The target is a cupin from Acetobacteraceae, with this sequence: MTSKTTATHHTVIDRAELRVTEWRLEPAAATGHHRHDFDYLVVPLTTGVLRAVAANGTTETPLTPGKPYFRKAGVEHDVINAGAAPLAFLEIELKDRPG

The starting nanobody, numbered sequentially along its chain, is: QVQLVESGGGLVQPGGRLRLSCAASGFSVRTHSMQWYRQSPGTERELVAAILALLDFTDYGDSVKGRFTISRDNAKTTVYLEMNSLKPEDTATYYCSARVGGKDYWGRGTQVTVSS

Modelled complex:
């Protein structure tokens, strides 16, 4: 039977316009299955590789510190540190979007 | 070993100013978000200010916005809270905080008393 290490997280900012959560994952650690209610940015703090496992497939995203990427609301997945080193990123959810 | 040590509190008159320091060791203040909280007797701890890892993006509690400024000095491994226009309702024990290795760390706190 597989034993999973759970990612740790910390909501640093939570206001009407946005929420910022700092995530940290040891190798093979996972966020757990979740669905994103908001559009969001990921700002890597470390170099690494995130593996997203969704019902329709698995993708890997390389992380480069300070090189953000954007995702649309509705993404549903489990996210795993696919690398050999500890990994960290900021997740910036955009709550109050103009038009 | 992760350690946070606050200093710079004291007794000050209304309208005064103080600068609090949080000396950090055992982790990088550049790559971890840092926060200041405060607590008065009989109340829950309240977030005062936050600064994001890597970015110089900050946020503040509504009651202190425009009066307080959080900053960090990576070379000194120190986070600051500059407090201006202090009011009696700012009287509290002030704590810096960080989450390192999945655990919340707090300093012992520094007392700020605003009274005439």
């Amino acid at each position: 039977m597989t034993s999973k290490t759970t990612a740790t997280h910390h909501t640093v900012i939570d206001r009407a316009e946005l929420r910022v959560t700092e995530w940290r994952l040891e190798p093979a650690a996972a966020t757990g299955h979740h669905r994103h209610d908001f559009d969001y940015l990921v700002v890597p703090l470390t170099t690494g590789v995130l593996r997203a496992v969704a019902a329709n497939g698995t993708t890997e995203t390389p992380l480069t510190p300070g090189k953000p990427y954007f995702r649309k609301a509705g993404v549903e997945h489990d996210v795993i540190n696919a690398g050999a080193a500890p990994l960290a990123f900021l997740e910036i959810e955009l709550k109050d979007r103009p038009g | 070993q992760v350690q946070l040590v606050e200093s710079g509190g004291g007794l000050v008159q209304p309208g005064g100013r103080l600068r609090l320091s949080c000396a950090a060791s055992g982790f990088s203040v550049r790559t971890h978000s840092m926060q200041w909280y405060r607590q008065s007797p009989g109340t829950e701890r309240e977030l005062v200010a936050a600064i994001l890892a890597l970015l110089d993006f900050t946020d503040y509690g509504d009651s202190v916005k425009g009066r307080f400024t959080i900053s960090r000095d990576n070379a000194k491994t120190t986070v600051y809270l500059e407090m201006n226009s202090l009011k009696p309702e700012d009287t509290a024990t002030y704590y810096c905080s960080a989450r390192v290795g999945g655990k919340d760390y707090w300093g012992r706190g520094t007392q700020v008393t605003v009274s005439s």

All structures and outcomes here are computed predictions, judged at the binding interface, rather than measurements.

What happens when the binder takes S33G+L54P, one swap in CDR1 and one in CDR2?

Prediction: Predicted affinity is far lower, and the starting design stays. Binder S33 rests against target V12 and hydrogen-bonds to target E22 through both backbone and side chain, while binder L54 touches L45 in a target loop. The new design has no reliable placement on the target. Glycine removes a hydroxyl and proline constrains the backbone, so either could be responsible.

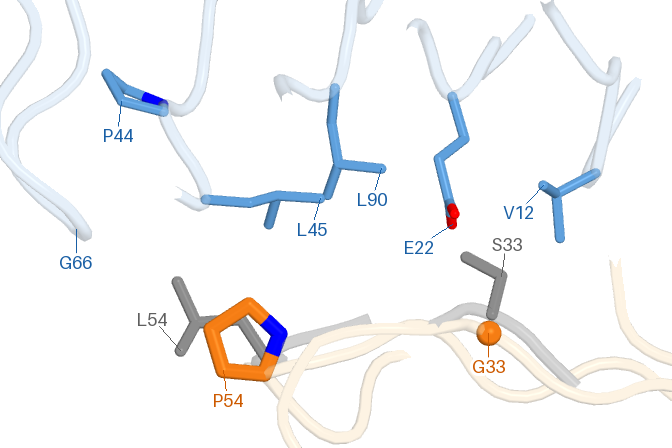
S33G+L54P is overlaid on the earlier pose, with old side chains in gray, new ones in orange and target residues, including V12, E22 and L45, in blue. Each close-up shows one of several predicted models, with close polar atoms joined by dashes; some don't hold up in repeat predictions, and the text doesn't count them.

How does L55I, in CDR2, affect the design?

Prediction: It comes out ahead in the prediction and becomes the best design so far. The binder's leucine only grazes L90, on a target strand, whereas isoleucine settles against it. The two are equally large, so the benefit probably comes from shape: branching closer to the backbone seems to suit this nonpolar contact.

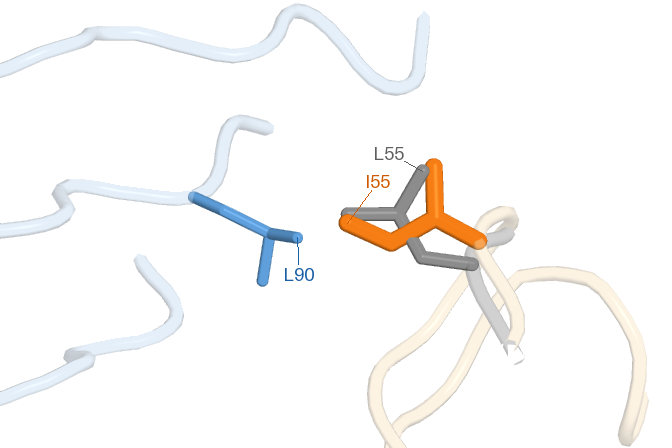
L55I is shown beside target L90.

With I55 in place, what does H32Q+D59A do?

Prediction: The pair brings a large predicted loss and is dropped. Before the swaps, H32 in the binder's CDR1 lies against target R24, and D59 in CDR2 touches target I13 and forms a salt bridge with target R15. Afterward, no dependable binding arrangement emerges. Alanine cannot make that salt bridge, a plausible cost, but its effect cannot be separated from the loss of the histidine ring.

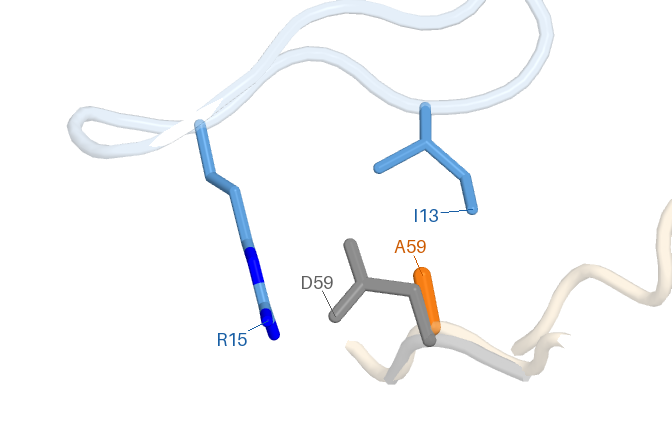
D59A is superimposed on the earlier pose near target I13 and R15.

What comes of adding a hydroxyl to CDR2 with A53S?

Prediction: The design is predicted to bind far worse, so alanine stays. Binder A53 sets its methyl group against target L45, and with serine the whole placement becomes uncertain. A likely reason is that a hydroxyl in this nonpolar spot gives up water without finding a hydrogen-bond partner.

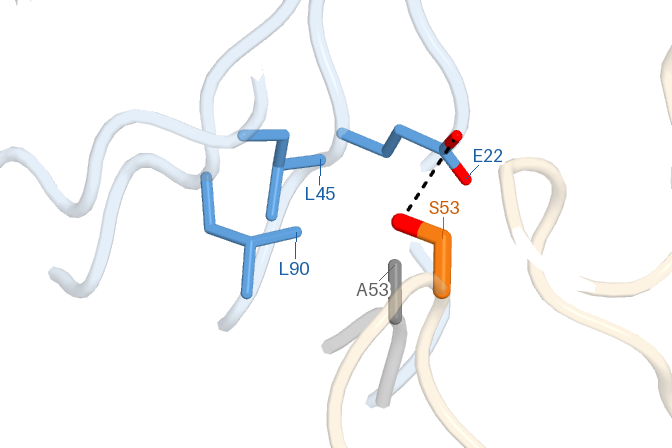
A53S appears with target E22, L45 and L90.

How does the binder fare with S33V+A50M?

Prediction: It falls far behind in the prediction, and neither swap is kept. Valine lacks the hydroxyl that binder S33 offers target E22. Methionine adds a long chain in CDR2, where binder A50 only brushes target V12 and I13. A lost hydrogen bond or crowding could explain the result, but the modelled complex is too uncertain to show new contacts.

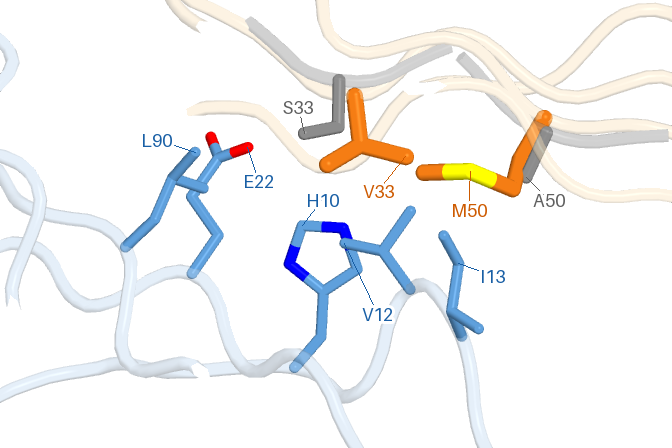
S33V+A50M is laid onto the earlier pose among target H10, V12, I13, E22 and L90.

And what about S33L on its own?

Prediction: Predicted binding is sharply reduced, and serine is retained. This swap alone is enough to leave the binder without a well-defined position. Leucine is bulky for the space beside target V12 and cannot form a side-chain hydrogen bond to target E22. Glycine, valine and leucine differ widely in size but all lack the hydroxyl, which suggests that this bond matters.

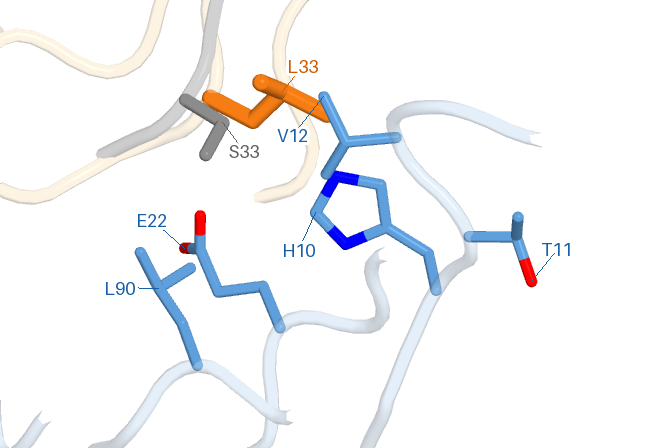
S33L is overlaid on the earlier pose, with target residues including V12 and E22.

What follows from A53P+D59Y, both in CDR2?

Prediction: Predicted affinity is much lower, and the pair is set aside. Proline restricts the backbone where binder A53 meets target L45, while tyrosine puts a large neutral ring in place of the charge that pairs with target R15. Either might disturb the interface, and no trustworthy pose remains to tell them apart.

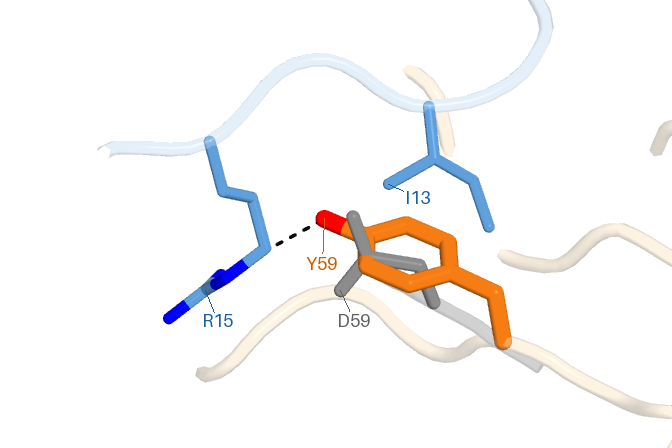
D59Y is drawn with target I13 and R15.

What does reversing a charge in CDR1 with R30E do?

Prediction: Predicted binding is essentially unchanged, and the best design so far keeps R30. Neither arginine nor glutamate makes a lasting contact with the target here, which probably explains the tolerance. Elsewhere, binder Q35 picks up a hydrogen bond to target H10, without a clear overall benefit.

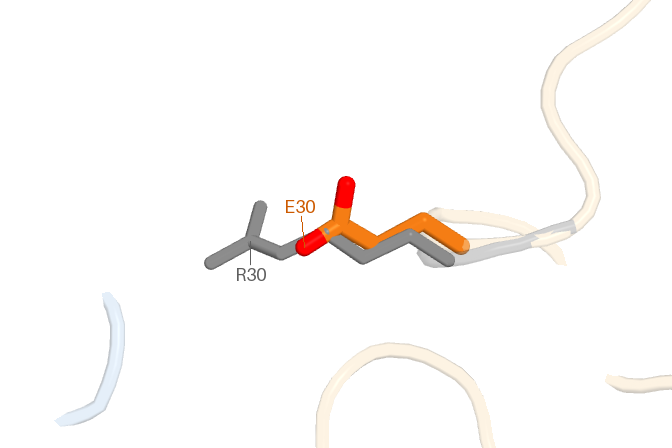
R30E is shown with no target residue close enough to be drawn.

How does the design respond to L52V, in CDR2?

Prediction: It comes out about level in the prediction, so leucine stays. Binder L52 covers a nonpolar patch formed by V12, I13, V20 and L90 on the target's strands. The shorter valine loses V12 but holds the rest, and binder F57 gains a contact with target V20. That neighboring ring may make up for the smaller side chain.

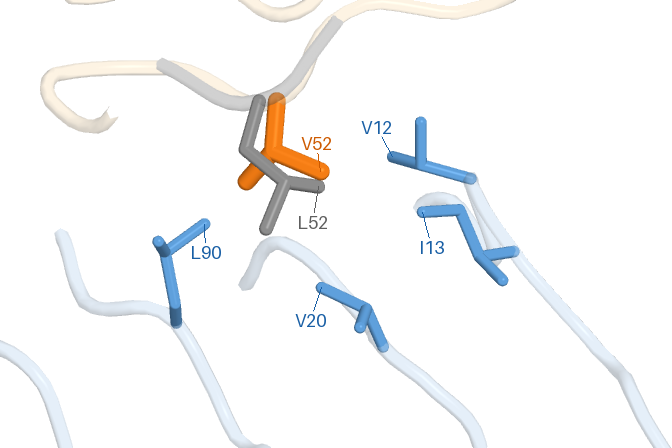
L52V is shown against target V12, I13, V20 and L90.

Where does T31S+H32K, in CDR1, leave the binder?

Prediction: It is predicted to bind worse, and both swaps are discarded. Binder position 31 keeps its backbone hydrogen bond to target R24. Lysine at 32 still lies against that arginine, as histidine does, but brings a positive charge close to it. Repulsion is the likeliest explanation, although the swaps are not tested separately. A hydrogen bond gained between binder Q35 and target H10 does not make up the difference.

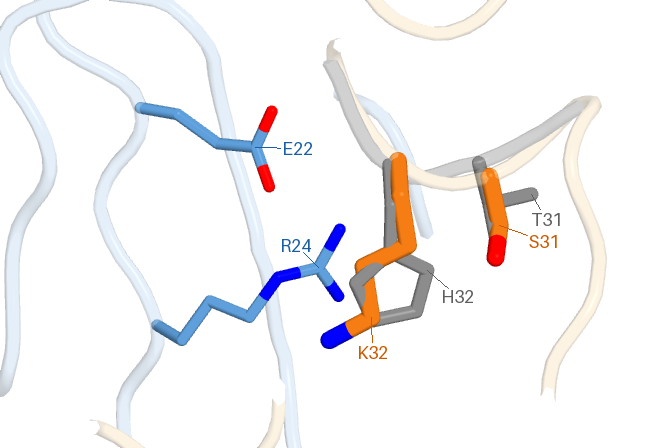
T31S+H32K appears beside target E22 and R24.

What is the effect of V29I+R99F, in CDR1 and CDR3?

Prediction: Predicted affinity is higher, and both swaps join I55 in the best design so far. Binder R99 touches target H10 and hydrogen-bonds to the backbone of target H9. Phenylalanine trades that bond for broader contact across target T8, H9, H10 and R24. Binder Q35 also gains its bond to target H10, while binder I55 loses its contact with target L90. Position 29 has no steady partner on the target before or after, so the ring is the more likely contributor, though this pair cannot establish that.

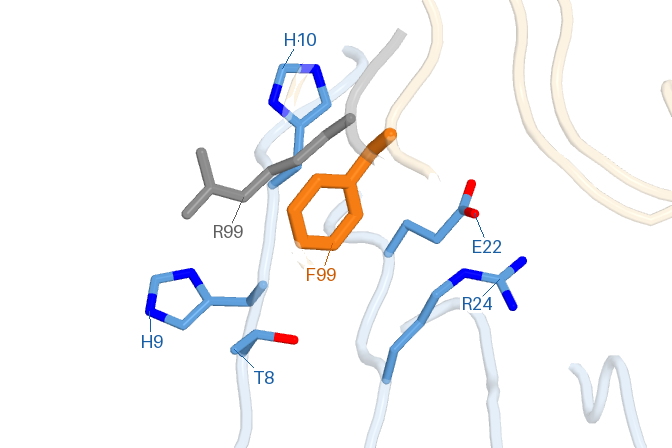
R99F is drawn among target T8, H9, H10, E22 and R24.

From there, what happens with I55F+F99R?

Prediction: The result is a large predicted loss, and neither swap carries forward. Arginine removes the binder ring that covers target T8, H9, H10 and R24. At binder position 55, where isoleucine currently has no stable target contact, phenylalanine adds bulk that may be hard to accommodate. The binder can no longer be placed with confidence, so the cause stays open.

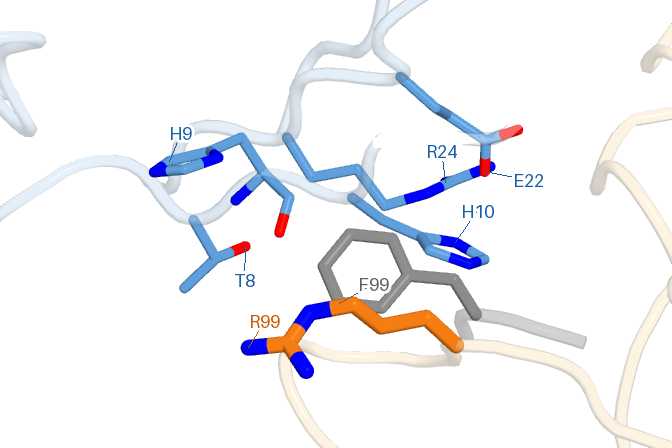
The F99R swap of this pair is shown with target T8, H9, H10, E22 and R24.

What does lengthening an acidic side chain with D59E do?

Prediction: Predicted binding is reduced, so aspartate remains. Both binder residues touch target I13 and R15, and both form the salt bridge to that arginine. The contacts therefore do not explain the loss. Glutamate's extra methylene may make the same pairing harder to hold in a favorable geometry.

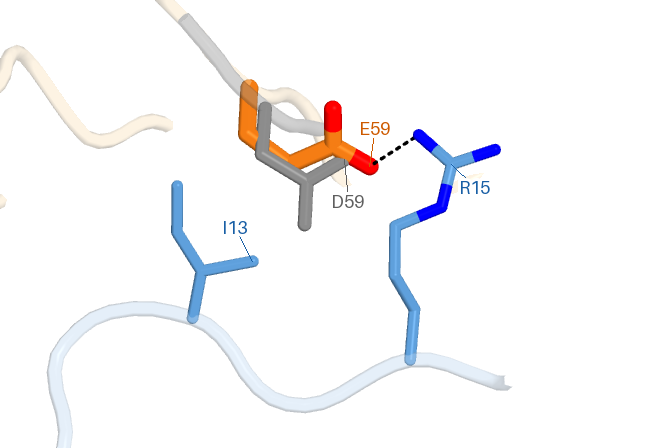
D59E is shown next to target I13 and R15.

How does F99R fare by itself?

Prediction: It comes out behind in the prediction, and F99 is kept. Arginine recovers its bond to the backbone of target H9 and still touches H10, but gives up target T8 and R24. Binder I55 regains target L90, while binder Q35 loses its bond to target H10. Because binder I29 stays in place, this design isolates the advantage of phenylalanine, whose flat ring probably suits the histidine and arginine side chains on these target strands. The milder loss also suggests that I55F adds a cost of its own in I55F+F99R.

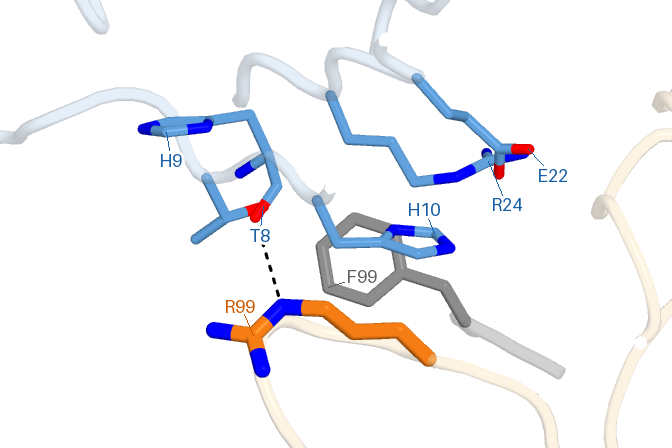
F99R alone appears with target T8, H9, H10, E22 and R24.

What do the CDR2 swaps A50L+D59S bring?

Prediction: The design is predicted to bind much worse and is not kept. Leucine adds bulk where binder A50 skims target V12 and I13, and serine removes the charge facing target R15. No convincing complex results. Both designs that enlarge position 50 and all that neutralize position 59 fare badly, but each carries another swap, so crowding and the missing salt bridge remain inferences.

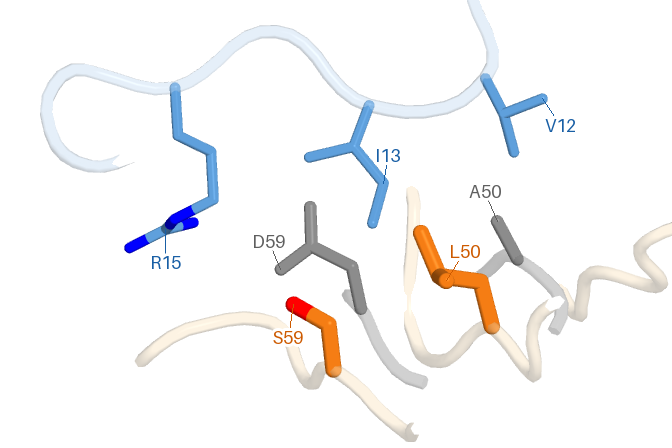
A50L+D59S is drawn beside target V12, I13 and R15.

How does A53D+L54N change the picture?

Prediction: Predicted affinity is far lower, and the best design so far stands. Binder A53 and L54 both lean on target L45, with L54 now also reaching target P65. With a charged and a polar side chain in their places, the binding mode is unresolved. Together with A53S, this suggests that these target loops favor nonpolar partners, though the share due to L54N is unknown.

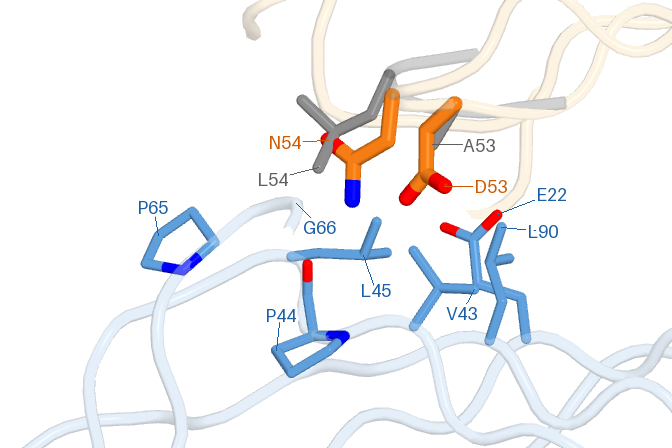
A53D+L54N is superimposed on the earlier pose near target residues including P44, L45 and P65.

What happens when CDR1 takes T31Y?

Prediction: The swap gives a predicted gain and is carried into the best design so far. Tyrosine preserves the backbone hydrogen bond to target R24, as serine does at this position, and also reaches target L45. Binder I55 returns to target L90 as well. The long aromatic side chain appears to add nonpolar contact without sacrificing the existing bond.

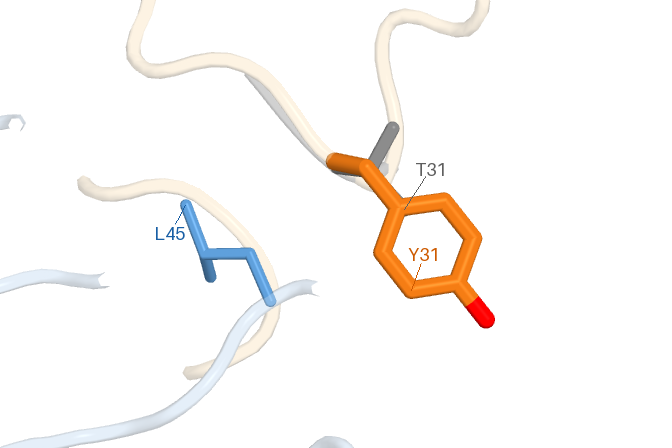
T31Y is shown with target L45.

What does Q35H, also in CDR1, do to the design?

Prediction: Predicted binding is greatly reduced, so glutamine stays. Binder Q35 hydrogen-bonds to target H10 and rests against target V12, whereas the histidine design finds no reliable fit. Histidine can form hydrogen bonds too, but its rigid ring may be unable to match the position of glutamine's flexible amide.

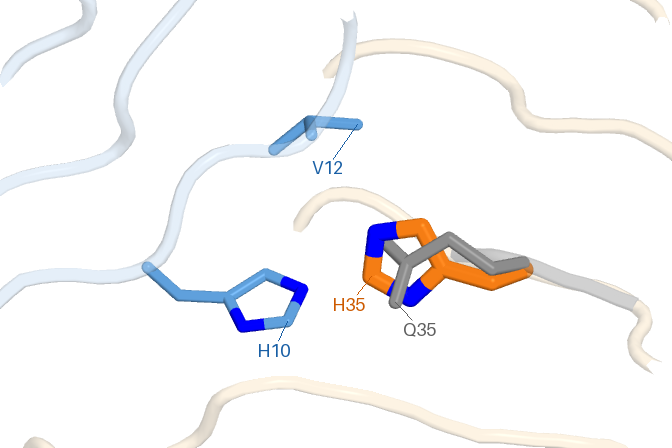
Q35H is overlaid on the earlier pose beside target H10 and V12.

The best design overall carries V29I+T31Y+L55I+R99F. It is predicted to bind far better than the starting nanobody, with a confidently modelled interface.

Its sequence is: QVQLVESGGGLVQPGGRLRLSCAASGFSIRYHSMQWYRQSPGTERELVAAILALIDFTDYGDSVKGRFTISRDNAKTTVYLEMNSLKPEDTATYYCSAFVGGKDYWGRGTQVTVSS

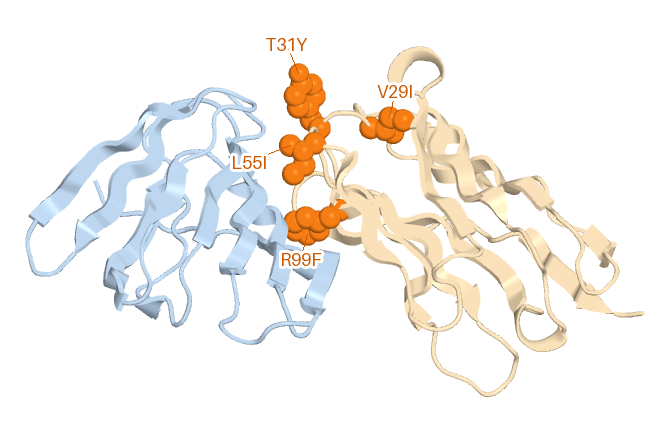
The whole final complex shows the target in pale blue and the binder in pale orange, with the side chains of V29I+T31Y+L55I+R99F as orange spheres.

So what does this target want from a binder? The predictions favor a nonpolar CDR2 surface, with binder L52, I55 and F57 over the target's V12, I13, V20 and L90 patch, and binder A53 and L54 against target L45. Valine serves about as well as leucine at 52. They also favor aromatic rings at binder positions 31 and 99, the first reaching target L45 and the second spanning target T8, H9, H10, E22 and R24.

The favored polar contacts are specific: binder S33 with target E22, binder Q35 with target H10, and binder D59 with target R15, where aspartate is preferred to glutamate. In the final model, binder H32 also hydrogen-bonds to target R24, and binder D104 to target H10. The binder's framework residue K65 sits near the like charge of target R15, a possible liability that remains untested.

The predictions argue against polar side chains at binder position 53, replacing the serine at 33, and histidine at 35. Less firmly, because the evidence comes from paired swaps, they also disfavor a positive charge at 32, extra bulk at 50 or 55, and losing the negative charge at 59.